Mutating a nanobody against a Natrinema cupin

The target, a cupin domain-containing protein from Natrinema: MTEPLVRRDDEIEYEPVEAADGLEKGVLIADDHGAPNFAIRRFVLAAGGEVPKHTNDVEHEQYVLAGEYTVGIGDEEHDVEAGDSLLIPAGTVHWYRNEGDEPGAFICAVPNGNDEIELLE

The starting nanobody (VHH): QVQLVESGGGLVQPGRSLRLSCAASGYTLSSYTVAWYRQAPGKQRELVASIFSSGSTHYADSVKGRFTISRDNGKNTVYLQMNSLKPEDTAVYYCNVGAPRYWGQGTQVTVSS

Predicted structure:
């Protein structure tokens, strides 16, 4: 059914996330590539970048690839660093802030479906 | 298709100023985060300054108050104004556009008596 696929790093196109400052999104593997159940995306959060409070209709599973930054999840803040894993349940308010001098980056897996950002501010 | 060209480097005495330029073709810089990085011999590349699509800026602690990043959307160019230069600012300065990681070839800045 689905053909095997390897995508090289330099093939990934990144787009700014308009709702945020300094956040760029690269779709690594998704339904457009034949993945039937979920998508994997890589995000880069520039030093000084911010993502305002928002929710999504689907949960996000994340793995921090690089850097250190702050994530708000519900009513709590968490300082995360490379090697950390996160779960952000569907409908949970969250935000990001990178107050460091180095970029942060993370992998984000989401189920197929509506992944629209709903801003609260 | 995307080309970033840095210019404006040179040899200057401590306390002097330089203005670096990063001109882009094949890409509209105003939509993306643009950053200046620098790398001294034998050291890791480090962030100097960033300007976001919103116009907000971020600076490394070592350059705050001395360096200013700015954007001229009409010229599709980002600048780094470097004032009060110190010998420790000596490095190759690189322009970088978001992700994916497009890098220019770099411009040498040397601050020496």
């Amino acid at each position: 059914m689905t053909e095997p696929l390897v995508r090289r790093d330099d093939e990934i196109e990144y787009e700014p996330v308009e709702a945020a400052d300094g956040l760029e999104k690269g779709v690594l593997i998704a339904d457009d590539h034949g993945a039937p159940n979920f998508a994997i995306r890589r995000f880069v959060l520039a030093a000084g970048g911010e993502v305002p409070k928002h929710t999504n209709d689907v949960e996000h599973e994340q793995y921090v690839l690089a850097g250190e930054y702050t994530v708000g999840i519900g009513d709590e803040e968490h300082d995360v660093e490379a090697g950390d894993s996160l779960l952000i349940p569907a409908g949970t308010v969250h935000w990001y802030r990178n107050e460091g001098d180095e970029p942060g980056a993370f992998i984000c897996a989401v189920p197929n479906g509506n992944d629209e950002i709903e801003l609260l501010e | 298709q995307v080309q970033l060209v840095e210019s404006g480097g040179g040899l200057v005495q401590p306390g002097r100023s330089l203005r670096l330029s990063c001109a882009a073709s094949g890409y509209t810089l105003s939509s993306y985060t643009v950053a200046w990085y620098r790398q001294a011999p034998g050291k890791q590349r480090e962030l100097v300054a960033s300007i976001f699509s919103s116009g907000s800026t971020h600076y490394a602690d070592s350059v705050k108050g001395r360096f200013t990043i700015s954007r001229d959307n009409g010229k599709n160019t980002v600048y780094l104004q470097m004032n009060s230069l110190k010998p420790e600012d000596t490095a190759v300065y690189y322009c970088n556009v978001g992700a994916p990681r497009y890098w220019g070839q770099g411009t040498q800045v040397t601050v020496s008596s």

Both chains are numbered sequentially, with no antibody scheme. Every structure and outcome here is a computed prediction, untested by experiment.

The site is an acidic patch of loops and strands. The binder's CDR2 lays F52 across target D21, G22, G48 and G49, while its S54 hydrogen bonds to target D21 and its H58 rests on target A47 and G48. From CDR1, Y32 touches target P16, and T33 makes a backbone hydrogen bond to target E24. From CDR3, A99 and P100 lean on target Y14. This starting sequence is the first working design, meaning the best so far, against which each mutant is judged.

1. S54G likely makes the binder neither tighter nor looser. This CDR2 serine gives up its hydrogen bond to target D21, but binder S56 picks one up, and binder S53 replaces Y32 against target P16. The neighbouring serines seem able to cover the loss. The working design keeps S54.

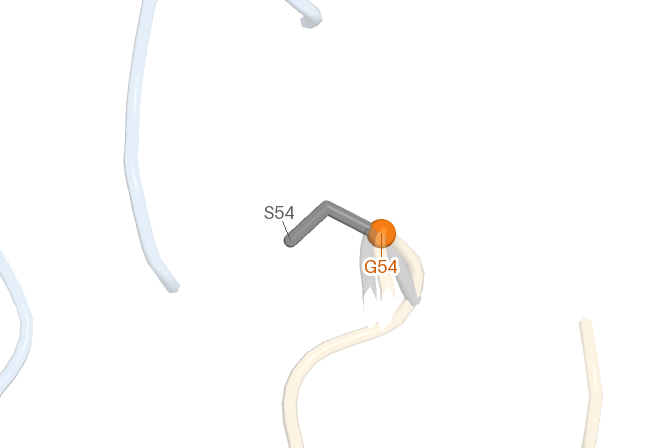
S54G with the old binder overlaid on the new pose; close-ups show old side chains in gray, new ones in orange and target residues in blue, though none of the target is near enough to draw here. Dashes in these pictures mark polar contacts in a single prediction; the description keeps to bonds found in a majority of the models.

2. With F52H, predicted binding deteriorates. The phenylalanine covers target D21 and three glycines, whose lack of side chains leaves backbone exposed for a flat ring to lie on. The mutant has no reliable placement on the target, perhaps because histidine is too small and polar for that job. F52 stays.

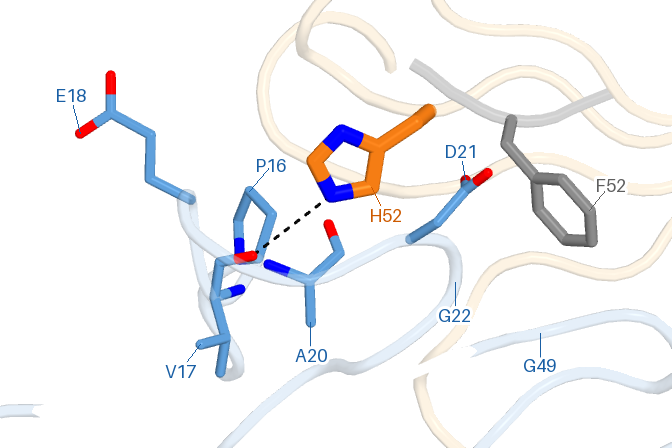
F52H near target P16, D21, G22 and G49.

3. Introducing A99R is expected to lower binding. The alanine in CDR3 nestles against target Y14 and V44, with a backbone hydrogen bond to target E24. Arginine might seem suited to an acidic surface, but no dependable complex emerges. My guess is that it cannot fit where a methyl group does, and A99 stays.

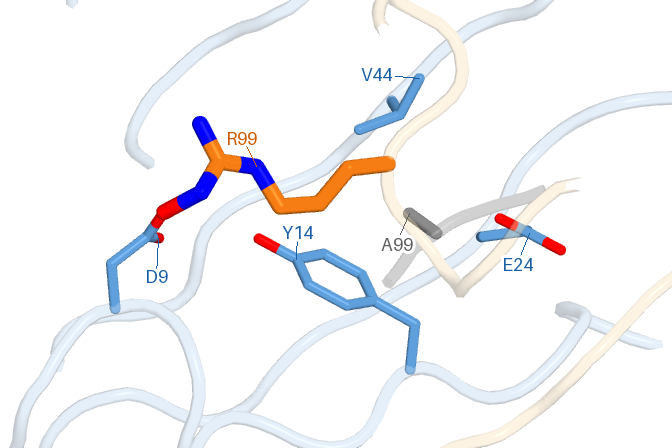
A99R with target D9, Y14, E24 and V44.

4. Bearing S54D, the binder is predicted to bind less strongly, and its position becomes uncertain. A hydroxyl that hydrogen bonds to target D21 is replaced by a second carboxylate. Since glycine is tolerated here, charge repulsion is a likelier cause than the missing bond. The mutation is dropped.

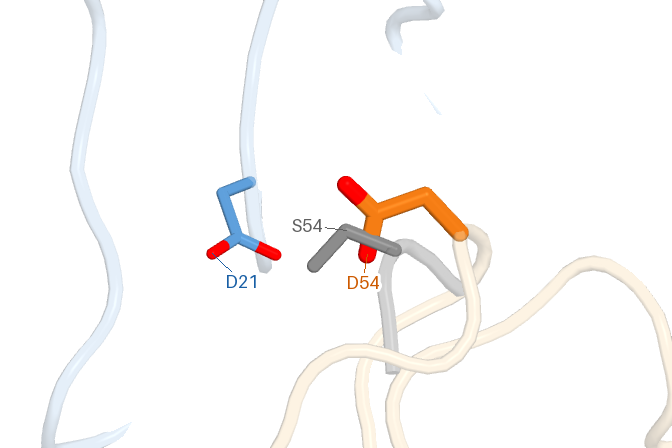
S54D beside target D21.

5. The thing to know about F52I plus G98I is that the pair weakens the modelled interaction. Isoleucine removes the flat CDR2 ring from the target's glycines and adds a branched side chain in CDR3, where G98 only grazes target E24. Either could be why the mutant finds no convincing fit. Neither is kept.

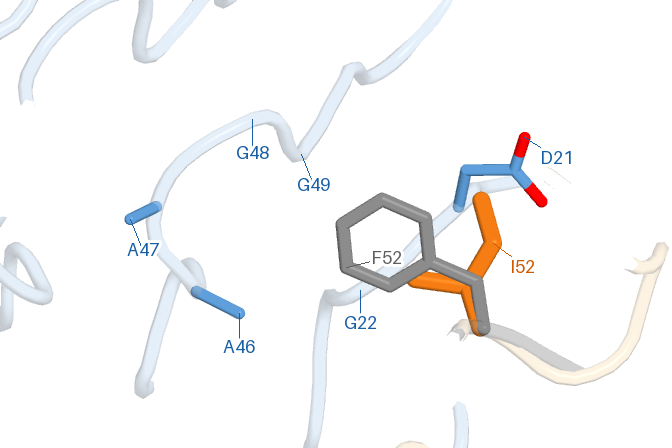
F52I from this mutant, overlaid on the earlier pose, with target D21, G22, G48 and G49.

6. T33V with G98E likely makes a tighter binder. V33 keeps the backbone hydrogen bond to target E24 and now packs against target G22, E24 and A46, while E98 reaches target P103. Elsewhere, binder S56 bonds to target D21 and binder Y32 leaves target P16. Valine is threonine's shape with a methyl for the hydroxyl, so closer nonpolar packing is plausible, but the credit cannot be divided. Both mutations enter the working design.

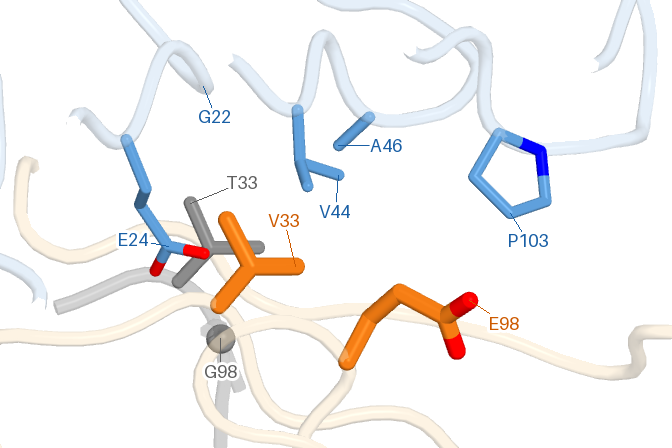
T33V and G98E with target G22, E24, V44, A46 and P103.

7. With V33Y and R101K, predicted binding falls sharply and no trustworthy arrangement remains. Tyrosine puts a large ring where valine fits against target G22, E24 and A46. Lysine keeps the positive charge that binder R101 holds near target R42. Crowding at 33 is my suspicion, though the two are not separated, and both are discarded.

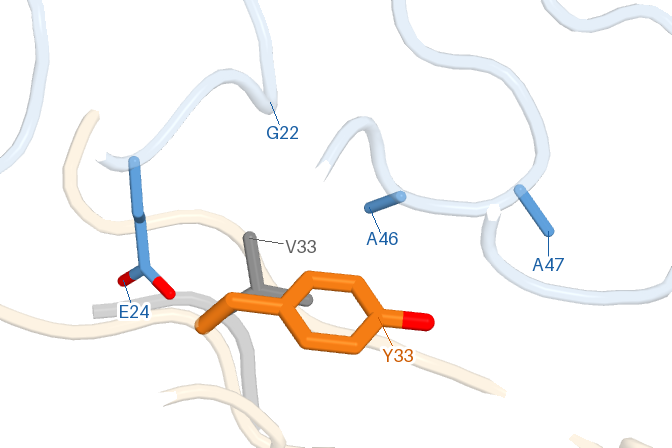
V33Y with target G22, E24, A46 and A47.

8. Introducing E98S is predicted to lower binding greatly, leaving the docking unresolved. Serine is probably too short to reach target P103 as glutamate does. That may not be the whole story, since the starting design docks with glycine here, but E98 evidently matters in this background and stays.

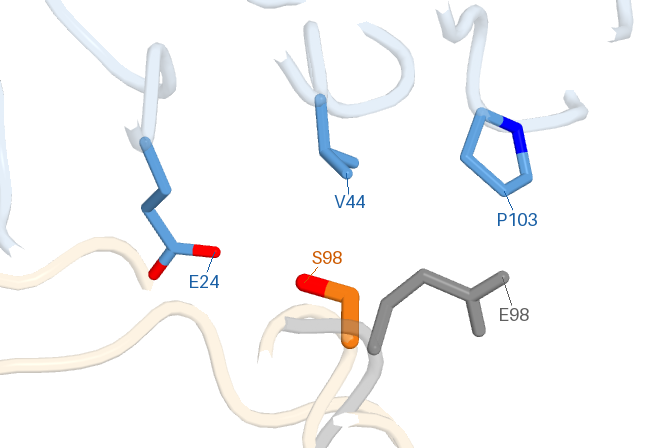
E98S overlaid on the earlier pose, with target E24, V44 and P103.

9. Bearing V33L, the binder is expected to bind far less strongly. Leucine is also hydrophobic, yet the valine's fit against target G22, E24 and A46 gives way to no credible complex. An extra carbon and a different branch point seem more than this spot accepts. V33 stays.

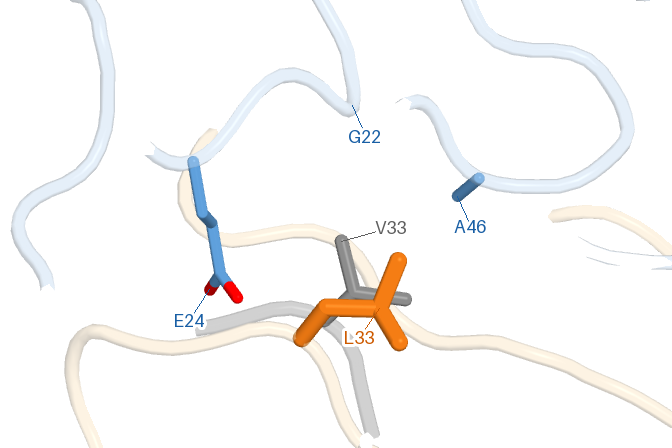
V33L with target G22, E24 and A46.

10. V33R together with E98V greatly weakens the computed interaction. Arginine could in principle pair with target E24, but it is much larger than the valine packed there, and V98 lacks the length of the glutamate touching target P103. With no reliable placement, I cannot apportion the loss. Both are dropped.

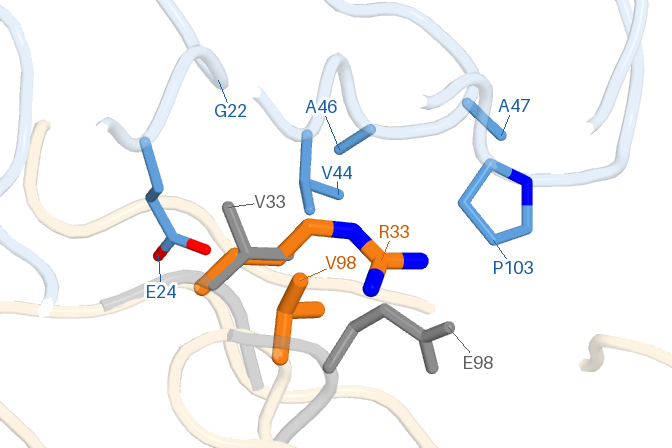
V33R and E98V overlaid on the earlier pose, with target G22, E24, A46 and P103.

11. Y32R likely makes the binder much tighter. In the working design, this CDR1 tyrosine hydrogen bonds to the backbone of target Y14 and packs against target Y14 and E24. Arginine keeps both Y14 interactions and loses the E24 contact, so the contacts alone do not explain the gain. A positive charge near the acidic surface may help. R32 is carried forward.

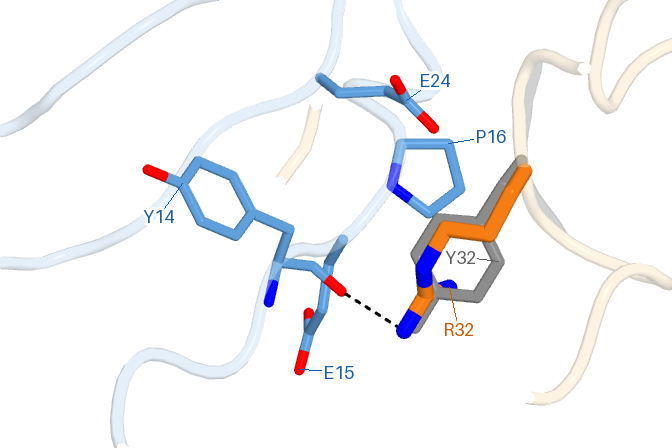
Y32R with target Y14, E15, P16 and E24.

12. With R32F and S54G, modelled binding deteriorates badly. F32 packs against target Y14 and E24 but has no charge and loses the hydrogen bond to the Y14 backbone. G54 loses its bond to target D21. S54G alone is neutral in the starting design, which points toward R32F without proving it. The working design is unchanged.

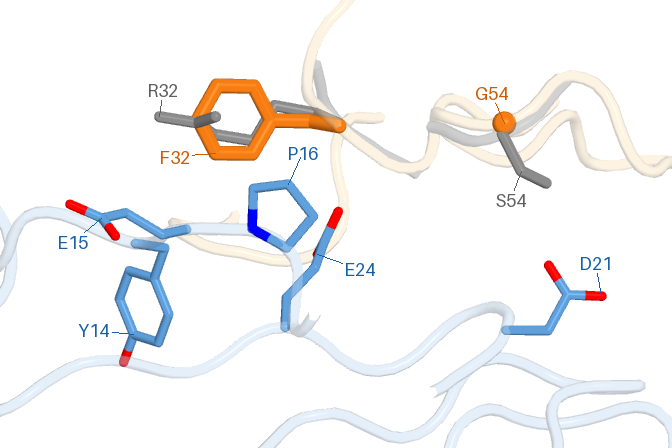
R32F and S54G with target Y14, E15, P16, D21 and E24.

13. Introducing P100K is expected to raise binding. Lysine retains the CDR3 proline's packing on target Y14 and adds hydrogen bonds to the backbone of target D10 and I12, which proline has no donor to make. Binder R32 and R101 now form salt bridges with target E15 and D9 respectively, and binder A99 makes a backbone hydrogen bond to target R42. These gains apparently outweigh binder V33 losing touch with target G22 and A46. K100 joins the working design.

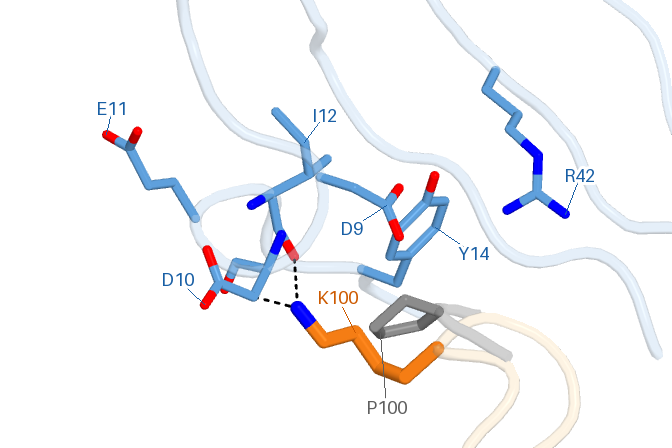
P100K with target D9, D10, I12, Y14 and R42.

14. Bearing V33N and S50Q, the binder is predicted to bind much less strongly. N33 keeps the valine's contacts with target E24 and adds hydrogen bonds to E24 and the target's G22 backbone. Q50, replacing a CDR2 serine with no lasting contact, just brushes target A46 and A47, and binder E98 comes off target P103. The new bonds may not repay the cost of stripping water from polar groups. Neither mutation is kept.

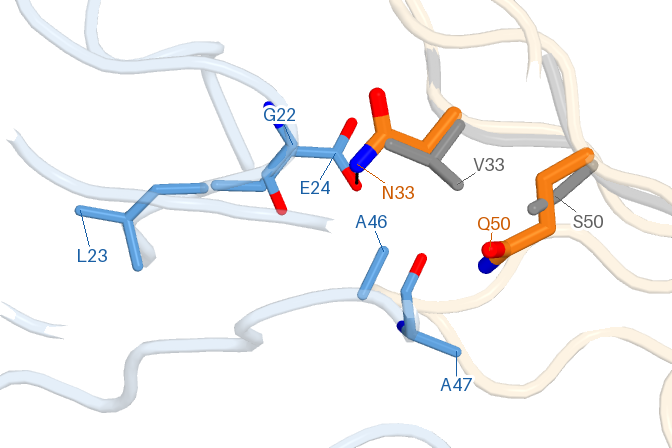
V33N and S50Q with target G22, E24, A46 and A47.

15. The thing to know about R101Y is that it weakens the predicted interaction. This CDR3 arginine bridges to target D9 while sitting near the like-charged target R42. Tyrosine hydrogen bonds to R42 but forfeits the bridge, and binder K100 shifts a backbone partner from target D10 to D9. The salt bridge seems worth more than relieving the repulsion, so R101 stays.

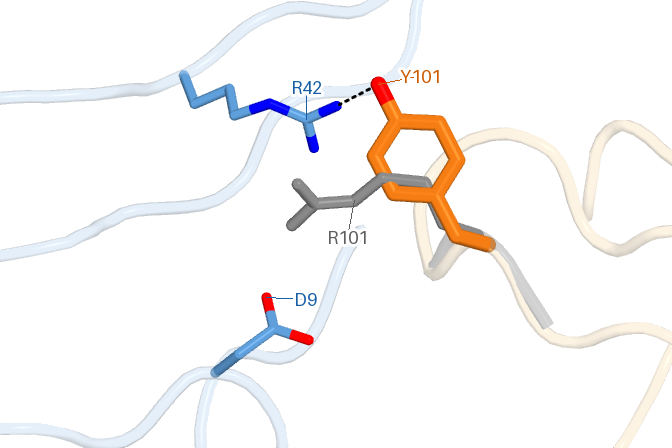
R101Y with target D9 and R42.

16. F52L likely makes a far looser binder. Leucine still touches target D21, G22 and A46, but no longer covers G48 and G49. Binder V33 regains target G22 and A46, and binder S53 trades target P16 for a bond to the G22 backbone, without making up the loss. Along with F52H, this suggests that the site needs a ring that is both broad and nonpolar. F52 stays.

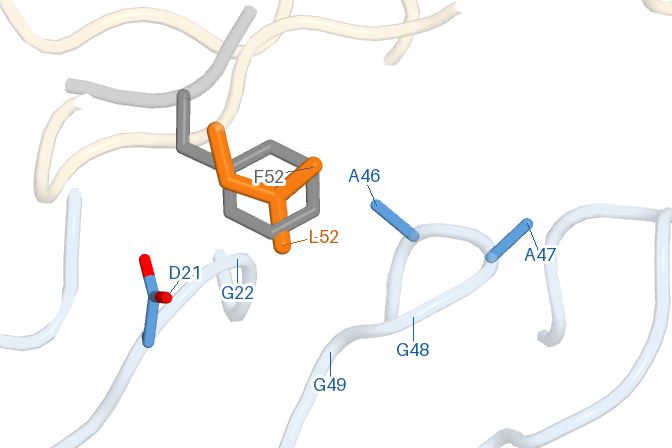
F52L with target D21, G22, A46, G48 and G49.

17. With S31A, computed binding holds steady. Serine and alanine alike only skim target P16 and E24, so this CDR1 hydroxyl probably contributes little. The working design keeps S31.

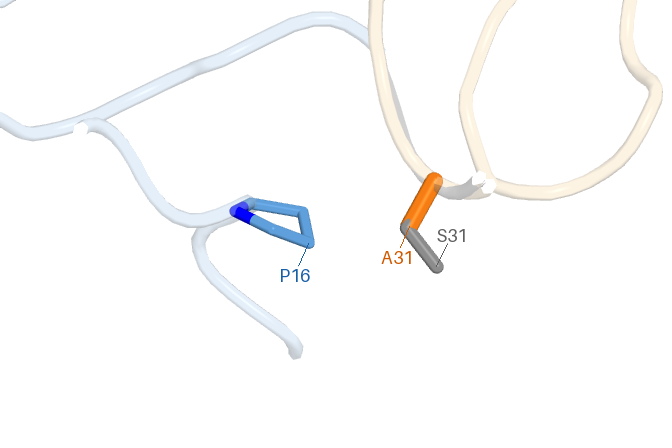
S31A beside target P16.

The best design overall is mutant 13, carrying Y32R, T33V, G98E and P100K. It has a confidently modelled interface and is predicted to bind far better than the start.

Its sequence: QVQLVESGGGLVQPGRSLRLSCAASGYTLSSRVVAWYRQAPGKQRELVASIFSSGSTHYADSVKGRFTISRDNGKNTVYLQMNSLKPEDTAVYYCNVEAKRYWGQGTQVTVSS

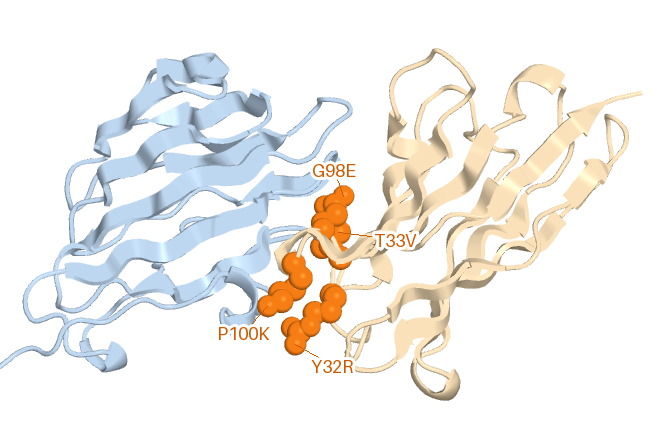
The final complex, with the target pale blue, the binder pale orange and side chains that differ from the start as orange spheres.

For this target, the predictions favor phenylalanine at binder 52 over the glycine-rich surface, flanked by H58 on target A47 and G48 and by serines at 54 and 56 bonding to target D21. They favor compact side chains in the middle, with binder V33 against target E24 and binder A99 against target Y14, plus glutamate at binder 98 reaching target P103. Long, positive side chains do well at binder 32, 100 and 101, where they reach target E15, the D10 and I12 backbone, and D9 respectively.

The predictions discourage extra bulk at binder 33 or 99, a short serine at 98, a negative charge facing target D21, and giving up the ring at 52 or the salt bridge at 101. Positive charge appears to help only where there is room for it, and extra hydrogen bonds do not by themselves guarantee a better predicted binder.